Client: These are my target, a bacterial BrnT family toxin, and my starting nanobody.

Target: MNVLYQLQGVEFEWDVNKAQSNLEKHGVTFEEAAEVFFDPFYQFGDATPMTNISCEQRQFIIGYSLQQRLLLVVYVERTQKNRIISARLATRTERKLYEQA

Nanobody: QVQLQESGGGLVQAGGSLRLSCAASGSISSLAPRTWYRQAPGKQREWVATMTGFGFIIYASSVEGRFTLSRDNAKNTVYLQMNSLKPEDTAVYYCNLKQFFKNYWGQGTQVTVSS

The two are predicted to dock like this:
């Protein structure tokens, strides 16, 4: 079941069960994950597996939420929406990459 | 590789306006934020405004309401319209592009606001 979520004119979506599982596992809601897209200093890159399987292009974004937590969010760009797949606190290594970029 | 070129700086009286341009060339992701910074002599570089790859524009409080970012996608160029300029806006203005954990900087354009 998909959730549609709009934040400051940007459209997001996610699976409700995935969002609940992510909260239980990582302590991060997808609503907070969406906030990362508004960090003017965000970093991003490809999250697509190296496999030979043609799969939906996944990207990651690293940035601060409004709760001042540095998050790594995995998402897929869909037709005029950003589908959030997972979200977690950034690791120490990822924080260093964010700060040095 | 990415190259950025600023233009549009100059000398202007307080209360005046200038429009800065940042032309980008090379392999550029549409997701890359386009940012203006400024640096006055003897001070740390200060963030001014960012246009994100998701259509969101954010301004520093010191310039909000006076400065406007815009873009021309056909020319791969962002513009900073600076209105109601003050002497404290005097600085070298740099455009910046971040992608794939790399920062790209232009060489800067001088803006001088006389009282």
């Amino acid at each position: 079941m998909n959730v549609l979520y709009q934040l400051q004119g940007v459209e997001f979506e996610w699976d409700v069960n995935k969002a609940q599982s992510n909260l239980e596992k990582h302590g991060v809601t997808f609503e907070e994950a969406a906030e990362v897209f508004f960090d003017p200093f965000y970093q991003f890159g490809d999250a697509t597996p190296m496999t030979n399987i043609s799969c939906e292009q996944r990207q990651f974004i690293i940035g601060y939420s409004l709760q001042q937590r540095l998050l790594l969010v995995v998402y897929v760009e869909r037709t005029q929406k950003n589908r959030i797949i997972s979200a977690r606190l950034a690791t120490r290594t990822e924080r260093k990459l964010y700060e040095q970029a | 590789q990415v190259q950025l070129q600023e233009s549009g700086g100059g000398l202007v009286q307080a209360g005046g306006s200038l429009r800065l341009s940042c032309a980008a060339s090379g392999s550029i992701s549409s997701l890359a934020p386009r940012t203006w910074y400024r640096q006055a002599p003897g001070k740390q570089r200060e963030w001014v405004a960012t246009m994100t790859g998701f259509g969101f524009i954010i301004y520093a409080s010191s310039v909000e309401g006076r400065f406007t970012l815009s873009r021309d996608n056909a020319k791969n160029t962002v513009y900073l319209q600076m209105n109601s300029l003050k002497p404290e806006d005097t600085a070298v203005y740099y455009c910046n592009l971040k992608q794939f954990f790399k920062n790209y900087w232009g060489q800067g354009t001088q803006v001088t606001v006389s009282s």

Where do they meet?

Consultant: Around the target's Phe37 to Gly45 stretch and neighboring strands. Binder Leu31 and Gly53 form backbone hydrogen bonds with target Tyr42, CDR1 and CDR3 flank target Phe44, and CDR2 reaches target Phe37 and Phe38. Numbering is sequential along each chain, rather than an antibody scheme. All structures and binding effects here are computed, not measured.

Client: What do the binder replacements p.Phe56His and p.Phe100Tyr do?

Consultant: Predicted binding is improved, giving a new best design so far. In CDR2, His56 still packs against target Gln8 and Phe38, and its polar ring adds a hydrogen bond to Gln8, a plausible source of the gain. In CDR3, Tyr100 keeps target Phe44 but loses Gly45.

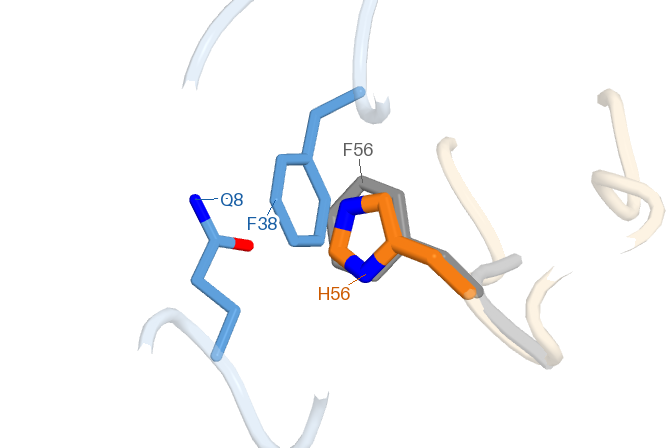
Position 56 in p.Phe56His near target Gln8 and Phe38, with the old side chain gray, the new orange and target residues blue. Each close-up shows one of several predicted models, with close polar atoms joined by dashes; the text goes by what most predictions agree on, which may be fewer bonds.

Client: Building on that, p.Leu31Ile, p.Lys98Arg and p.Asn103Gly?

Consultant: Computed binding goes up, and all three carry forward. Binder Lys98 only grazed the target, whereas Arg98, with several hydrogen-bond donors, engages the backbone of target Pro40 and Tyr42 and lies against Phe41. That probably matters most, since Ile31 repeats leucine's contacts and position 103 gives up only a marginal one.

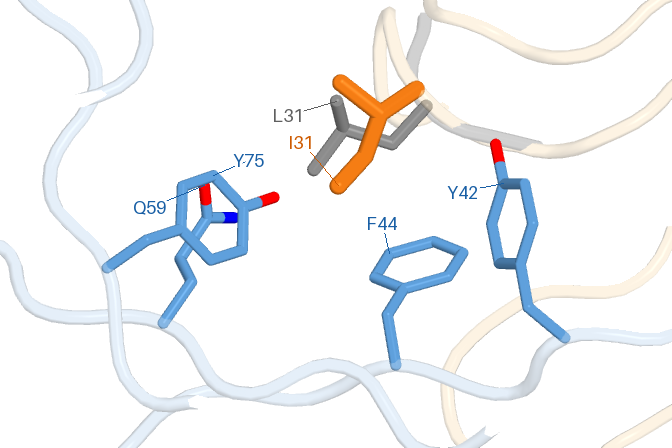
The p.Leu31Ile replacement near target Tyr42 and Phe44.

Client: How about p.Pro33Leu with p.Phe101Asn?

Consultant: Predicted binding is sharply reduced, with no reliable pose. Binder Pro33 rested on target Tyr42 and Phe44, and binder Phe101 on Gln43, Phe60, Ile62 and Leu97. Small, polar asparagine likely suits that largely hydrophobic patch poorly.

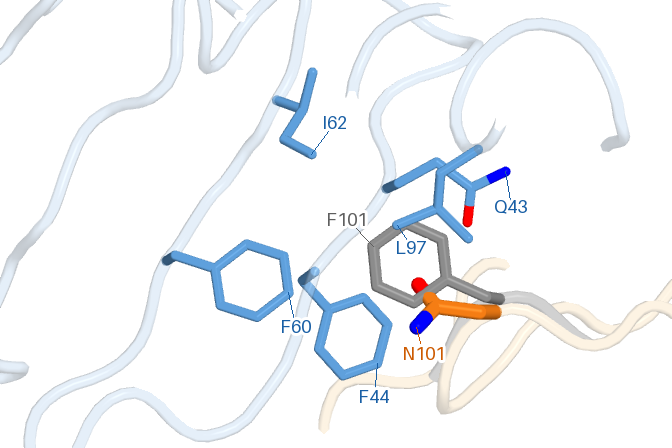
The p.Phe101Asn replacement near target Phe60, Ile62 and Leu97.

Client: And p.Ile31Gln, p.Ile58Leu and p.Arg98Pro?

Consultant: The calculation strongly disfavors them. Gln31 trades packing on target Phe44 for hydrogen bonds to Glu77 and Asn82, while Leu58 stays on target Pro40. Pro98 makes a backbone bond with target Phe44 but loses arginine's contacts, and binder Tyr100 shifts. The new bonds apparently cannot compensate.

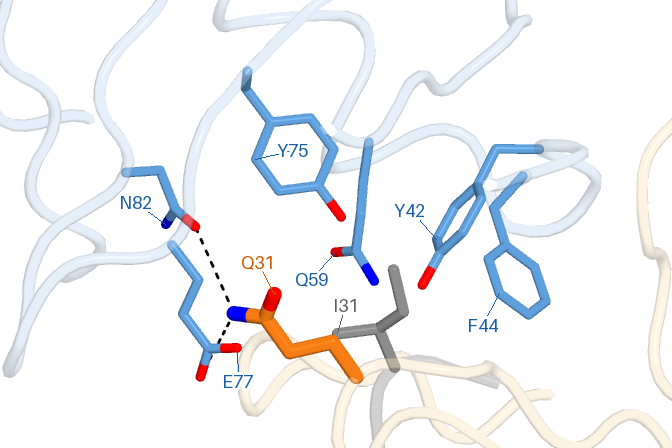
The p.Ile31Gln replacement near target Phe44, Glu77 and Asn82.

Client: What about p.Ala32Glu, p.Pro33Met and p.Arg98Ile?

Consultant: This variant is expected to be a much weaker binder, and its placement is uncertain. Glu32 puts a charge where alanine met target Phe44, Met33 removes proline's rigidity, and Ile98 cannot supply arginine's side-chain hydrogen bonds. Any could contribute.

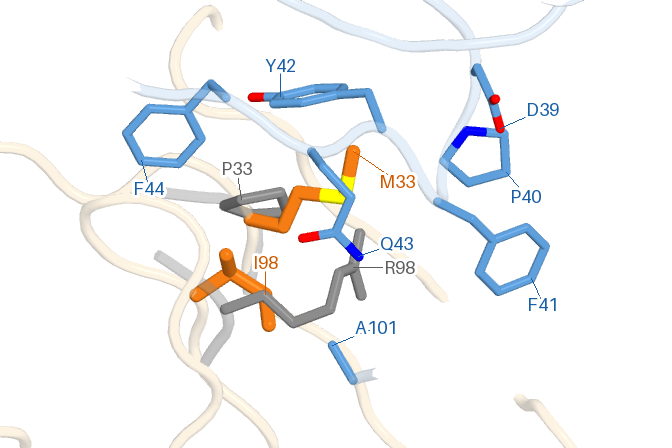
The p.Arg98Ile and p.Pro33Met replacements near target Pro40 to Phe44, with the variant laid onto the earlier pose.

Client: Suppose we combine p.Pro33Arg and p.Gly53Thr?

Consultant: Computed binding goes far down. Arg33 reaches target Phe41 and bonds to the Tyr42 backbone, but proline's packing is gone, and Thr53 loses glycine's bond to Tyr42. Binder Ala32, Trp47 and Phe54 also lose contacts, suggesting a disturbed fit.

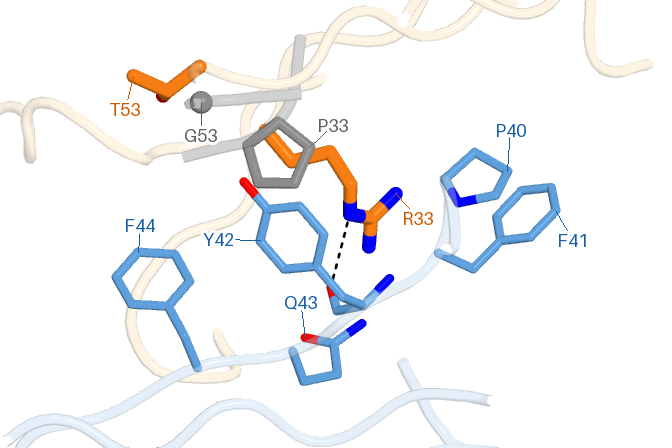
The p.Pro33Arg and p.Gly53Thr replacements near target Phe41 and Tyr42.

Client: What happens with p.Thr52Gly and p.Arg98Leu?

Consultant: Predicted binding is greatly reduced. Gly52 hardly reaches target Tyr42, which threonine packed against. Leu98 touches target Gln43 but forfeits the bonds to Pro40 and Tyr42, so both replacements seem to loosen the same loop's hold.

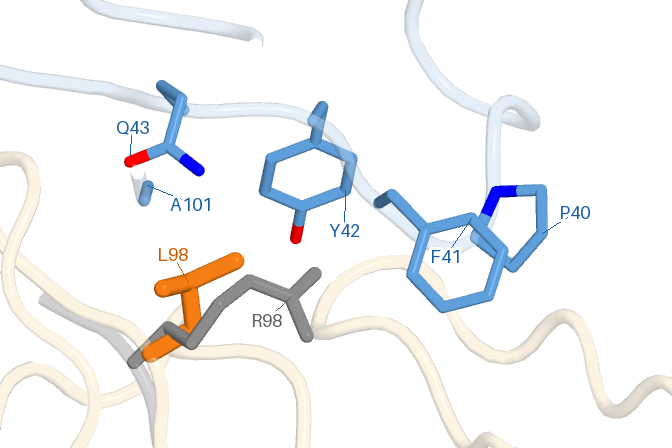
The p.Arg98Leu replacement near target Pro40, Tyr42 and Gln43.

Client: And p.Ile31Met, p.Phe54Leu and p.Ile58Ala?

Consultant: The calculation favors this variant, which becomes the best design so far. Flexible Met31 keeps its backbone bond and packs on target Phe37, Tyr42 and Phe44. Leu54 retains target Val10 and Phe37 while releasing Tyr42, Ile61, Tyr75 and Asn82, and Ala58 still touches target Pro40. Methionine may use room that phenylalanine vacates.

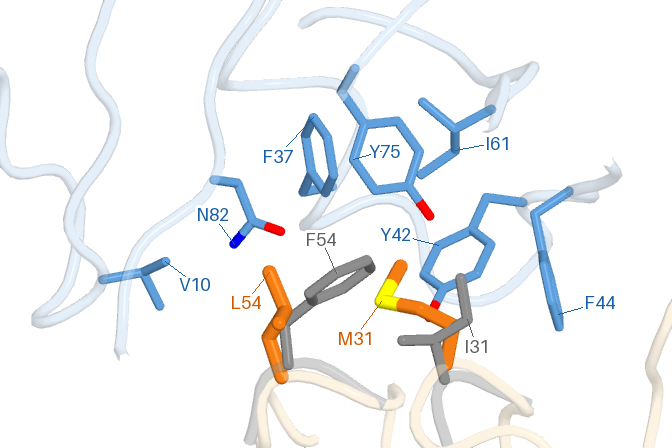
The p.Ile31Met and p.Phe54Leu replacements near target Val10, Phe37 and Tyr42.

Client: From there, p.Ser29Phe and p.Gly53Ser?

Consultant: A much weaker binder is expected, without a dependable pose. Binder Ser29 sat against target Phe44, where a ring may be too bulky. Even serine may crowd the approach that lets binder Gly53 bond to target Tyr42.

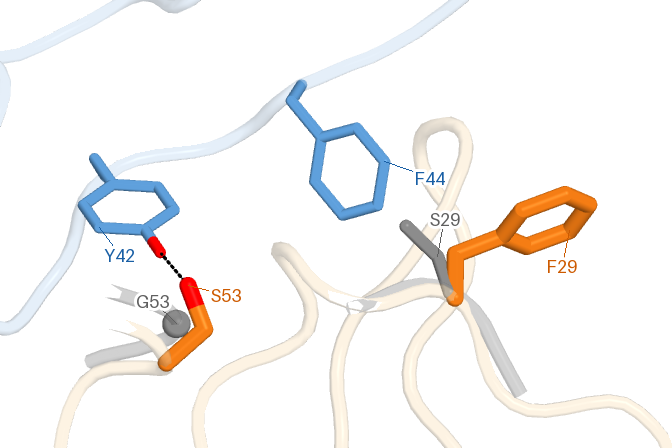
The p.Gly53Ser and p.Ser29Phe replacements near target Tyr42 and Phe44.

Client: What of p.Gly53Asp, p.Leu54Lys and p.Tyr100Lys?

Consultant: Computed binding drops steeply, and no clear pose emerges. Charges arrive where binder Gly53 met target Tyr42, Leu54 met Val10 and Phe37, and Tyr100 met Phe44 and Gly45. Burying them there is probably costly.

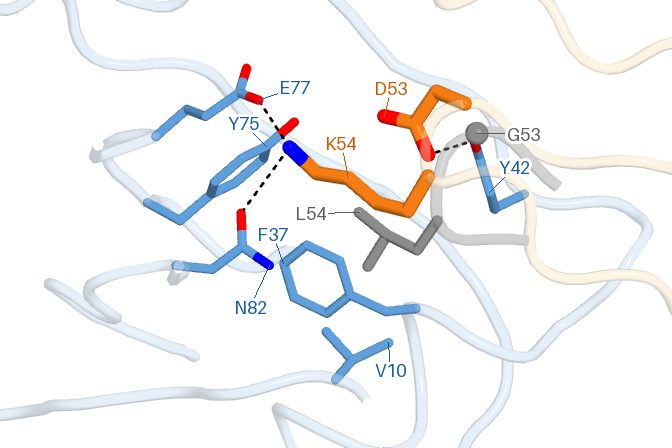
The p.Leu54Lys and p.Gly53Asp replacements near target Val10, Phe37 and Tyr42.

Client: How do p.His56Phe, p.Arg98Lys and p.Tyr100Phe fare?

Consultant: Predicted binding is reduced. These restore starting residues: Phe56 loses the bond to target Gln8, and Lys98 trades arginine's contacts for target Ala101. Phe100 packs as tyrosine did, which points toward the lost hydrogen bonds.

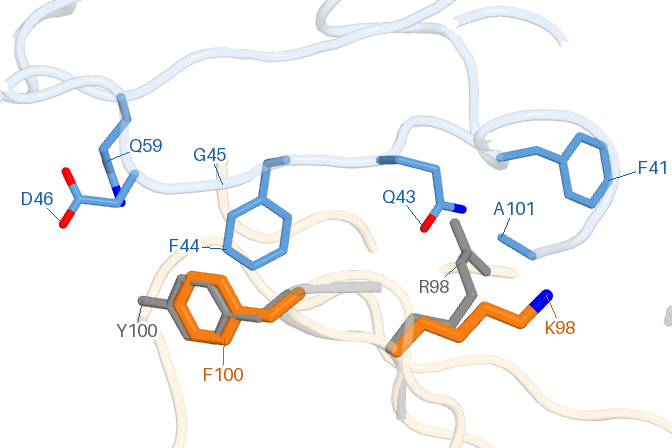
The p.Arg98Lys and p.Tyr100Phe replacements near target Phe41, Phe44 and Ala101.

Client: And p.Leu54Thr, p.Tyr100His and p.Phe101Trp?

Consultant: Predicted binding is essentially unchanged, so the best design so far stays. Thr54 still meets target Val10 and Phe37, and Trp101 covers the same patch as phenylalanine. His100 swaps packing for a backbone bond with target Phe44. These positions appear to have some latitude.

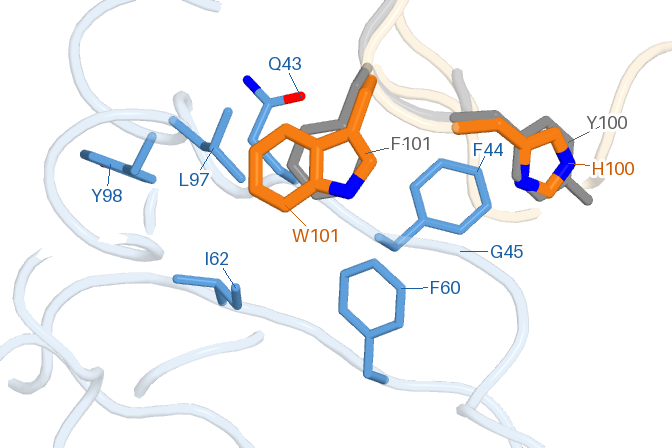
The p.Phe101Trp and p.Tyr100His replacements near target Phe44, Phe60 and Leu97.

Client: What about p.Met31Trp, p.Pro33Leu and p.Tyr100Val?

Consultant: They are heavily disfavored by the calculation, with the pose unresolved. Tryptophan may not fit methionine's place among target Phe37, Tyr42 and Phe44. Leu33 removes the proline against target Tyr42, and Val100 offers target Phe44 less surface.

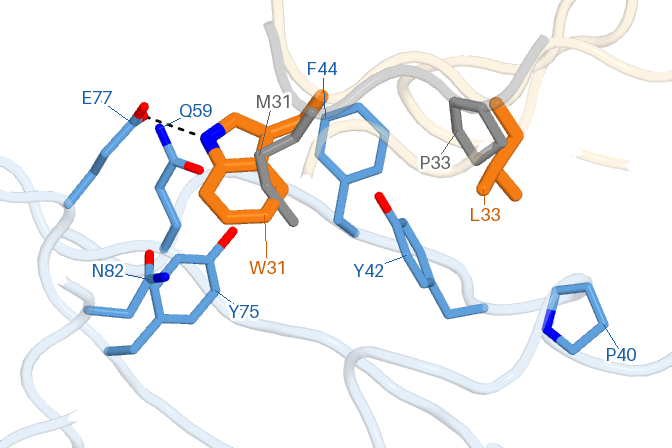
The p.Met31Trp and p.Pro33Leu replacements near target Tyr42 and Phe44.

Client: Suppose we make p.Ser29Ala, p.Thr50Tyr and p.Gly53Ala?

Consultant: Computed binding falls a long way, leaving no trustworthy pose. Ala29 is a modest change beside target Phe44, but Tyr50 adds bulk against target Pro40 and Ala53 adds a methyl by Tyr42. Crowding is plausible.

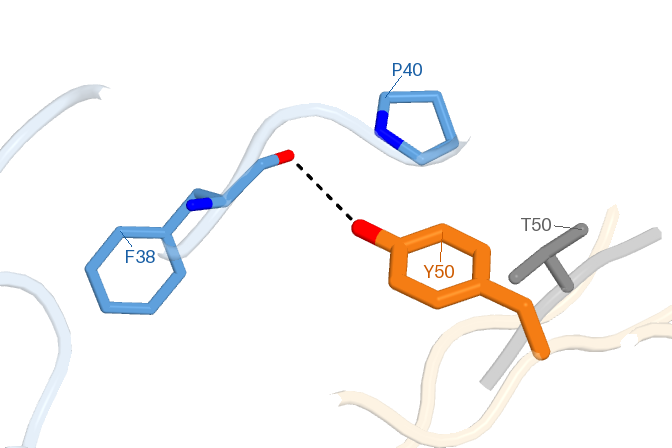
The p.Thr50Tyr replacement near target Phe38 and Pro40.

Client: And p.Met31Leu with p.Ala58Gly?

Consultant: This variant is expected to be a far weaker binder. Leu31 keeps the backbone bond and target Phe44, and gains Tyr75, but stops packing on Phe37 and Tyr42. Gly58 leaves target Pro40. Lost hydrophobic cover may contribute, though it hardly explains so large a drop.

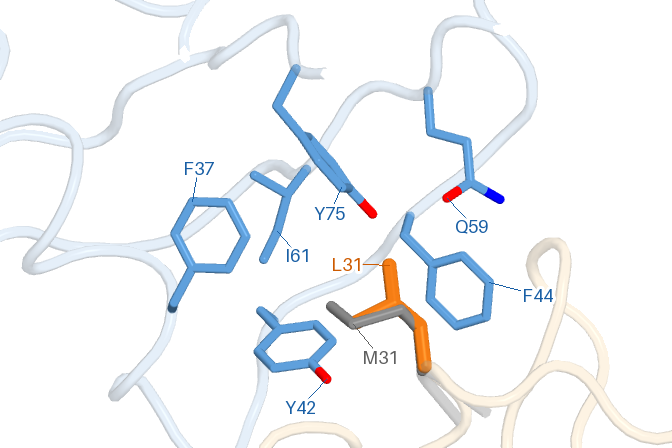
The p.Met31Leu replacement near target Phe37, Tyr42 and Tyr75.

Client: What do p.Gly53Phe and p.Leu54Tyr do?

Consultant: Predicted binding is severely reduced. Phe53 packs on target Phe37 but loses the bond to Tyr42, and Tyr54 keeps target Val10 while exchanging Phe37 for Asn82. Binder Met31 also loses target Phe37, perhaps displaced by the new rings.

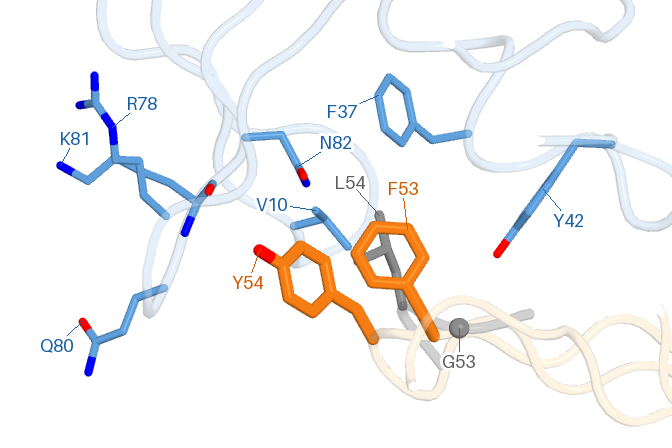
The p.Leu54Tyr and p.Gly53Phe replacements near target Val10, Phe37 and Asn82.

Client: How about p.Ser29Tyr and p.Ala32Tyr?

Consultant: The calculation strongly disfavors the pair and cannot place the binder with confidence. Both small CDR1 residues lay against target Phe44, where two large rings probably lack room.

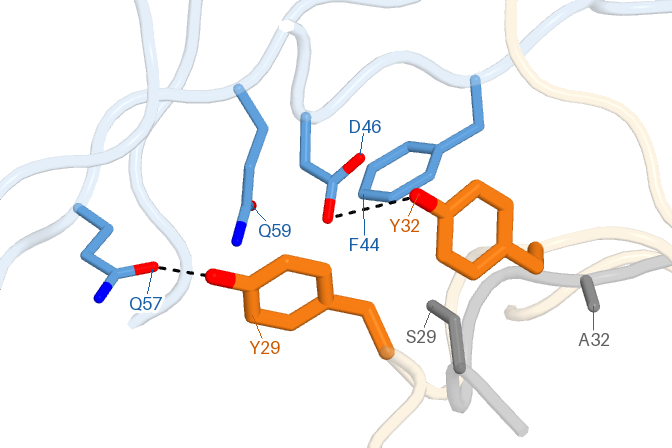
The p.Ser29Tyr and p.Ala32Tyr replacements near target Phe44.

Client: And p.Pro33Asp, p.Leu54Gly and p.Tyr100Ile?

Consultant: Computed binding goes down sharply, and the pose is doubtful. Asp33 brings charge beside target Tyr42, Gly54 has no side chain for target Val10 and Phe37, and Ile100 removes the ring from target Phe44. Their effects cannot be separated.

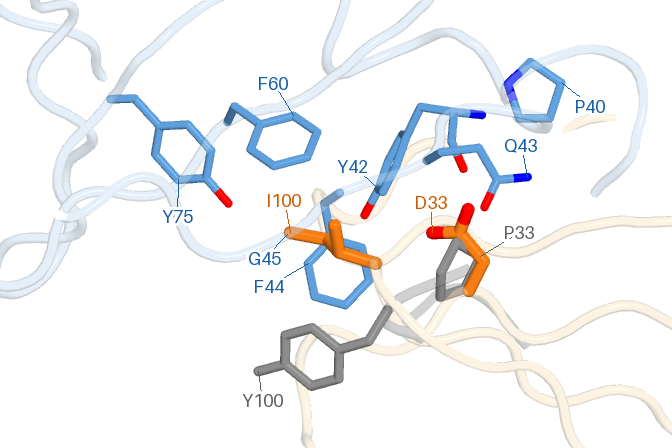
The p.Tyr100Ile and p.Pro33Asp replacements near target Tyr42 and Phe44, with the variant laid onto the earlier pose.

Client: What about p.Ser29Gly, p.Ala32Gly and p.Tyr100Met?

Consultant: A far weaker binder is expected. Both glycines largely lose target Phe44 and may loosen CDR1. Met100 bonds to the target Phe44 backbone and packs on Gly45 and Phe60, but no longer on Phe44. Extra contacts from binder Arg98 do not make up the difference.

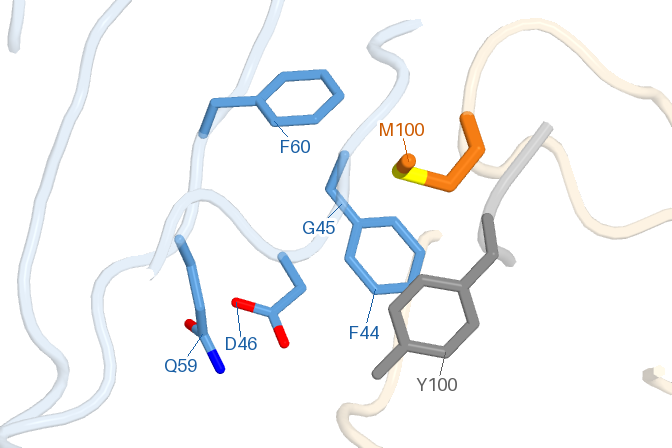
The p.Tyr100Met replacement near target Phe44, Gly45 and Phe60.

Client: Which design is best overall?

Consultant: The one carrying p.Leu31Met, p.Phe54Leu, p.Phe56His, p.Ile58Ala, p.Lys98Arg, p.Phe100Tyr and p.Asn103Gly. Its predicted binding is greatly improved over the start, with a confidently modelled interface.

Sequence: QVQLQESGGGLVQAGGSLRLSCAASGSISSMAPRTWYRQAPGKQREWVATMTGLGHIAYASSVEGRFTLSRDNAKNTVYLQMNSLKPEDTAVYYCNLRQYFKGYWGQGTQVTVSS

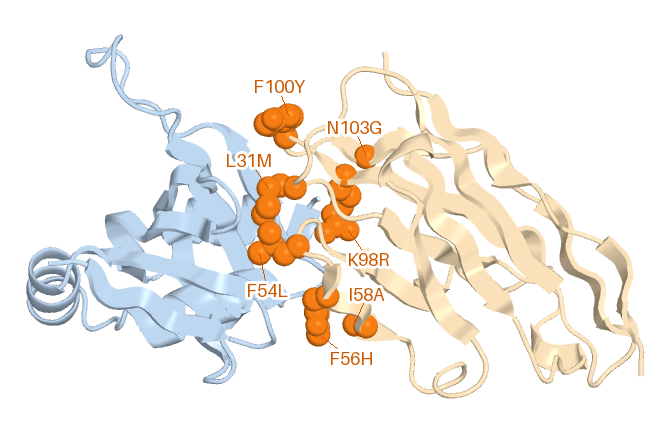
The whole final complex, target pale blue and binder pale orange, with side chains that differ from the start as orange spheres.

Client: So what does this target want from a binder?

Consultant: The predictions favor hydrogen bonds to its Pro40 to Tyr42 loop, surrounded by close hydrophobic packing. On the binder, that means Arg98 for the loop's backbone, Gly53 and Met31 bonding to Tyr42, and Pro33 and Thr52 resting against it. Target Phe44 suits small side chains at binder 29 and 32 and a ring at 100. Binder 101 suits a large aromatic for target Phe60, Ile62 and Leu97, binder 54 a moderate uncharged side chain for Val10 and Phe37, and binder 56 a histidine for Gln8.

Because replacements came in groups, each preference is an inference. Still, the predictions argue against replacing binder Pro33, Gly53 or Arg98, adding bulk at 29, 32 or 50, putting charge on the hydrophobic patches, or trimming packing residues to glycine.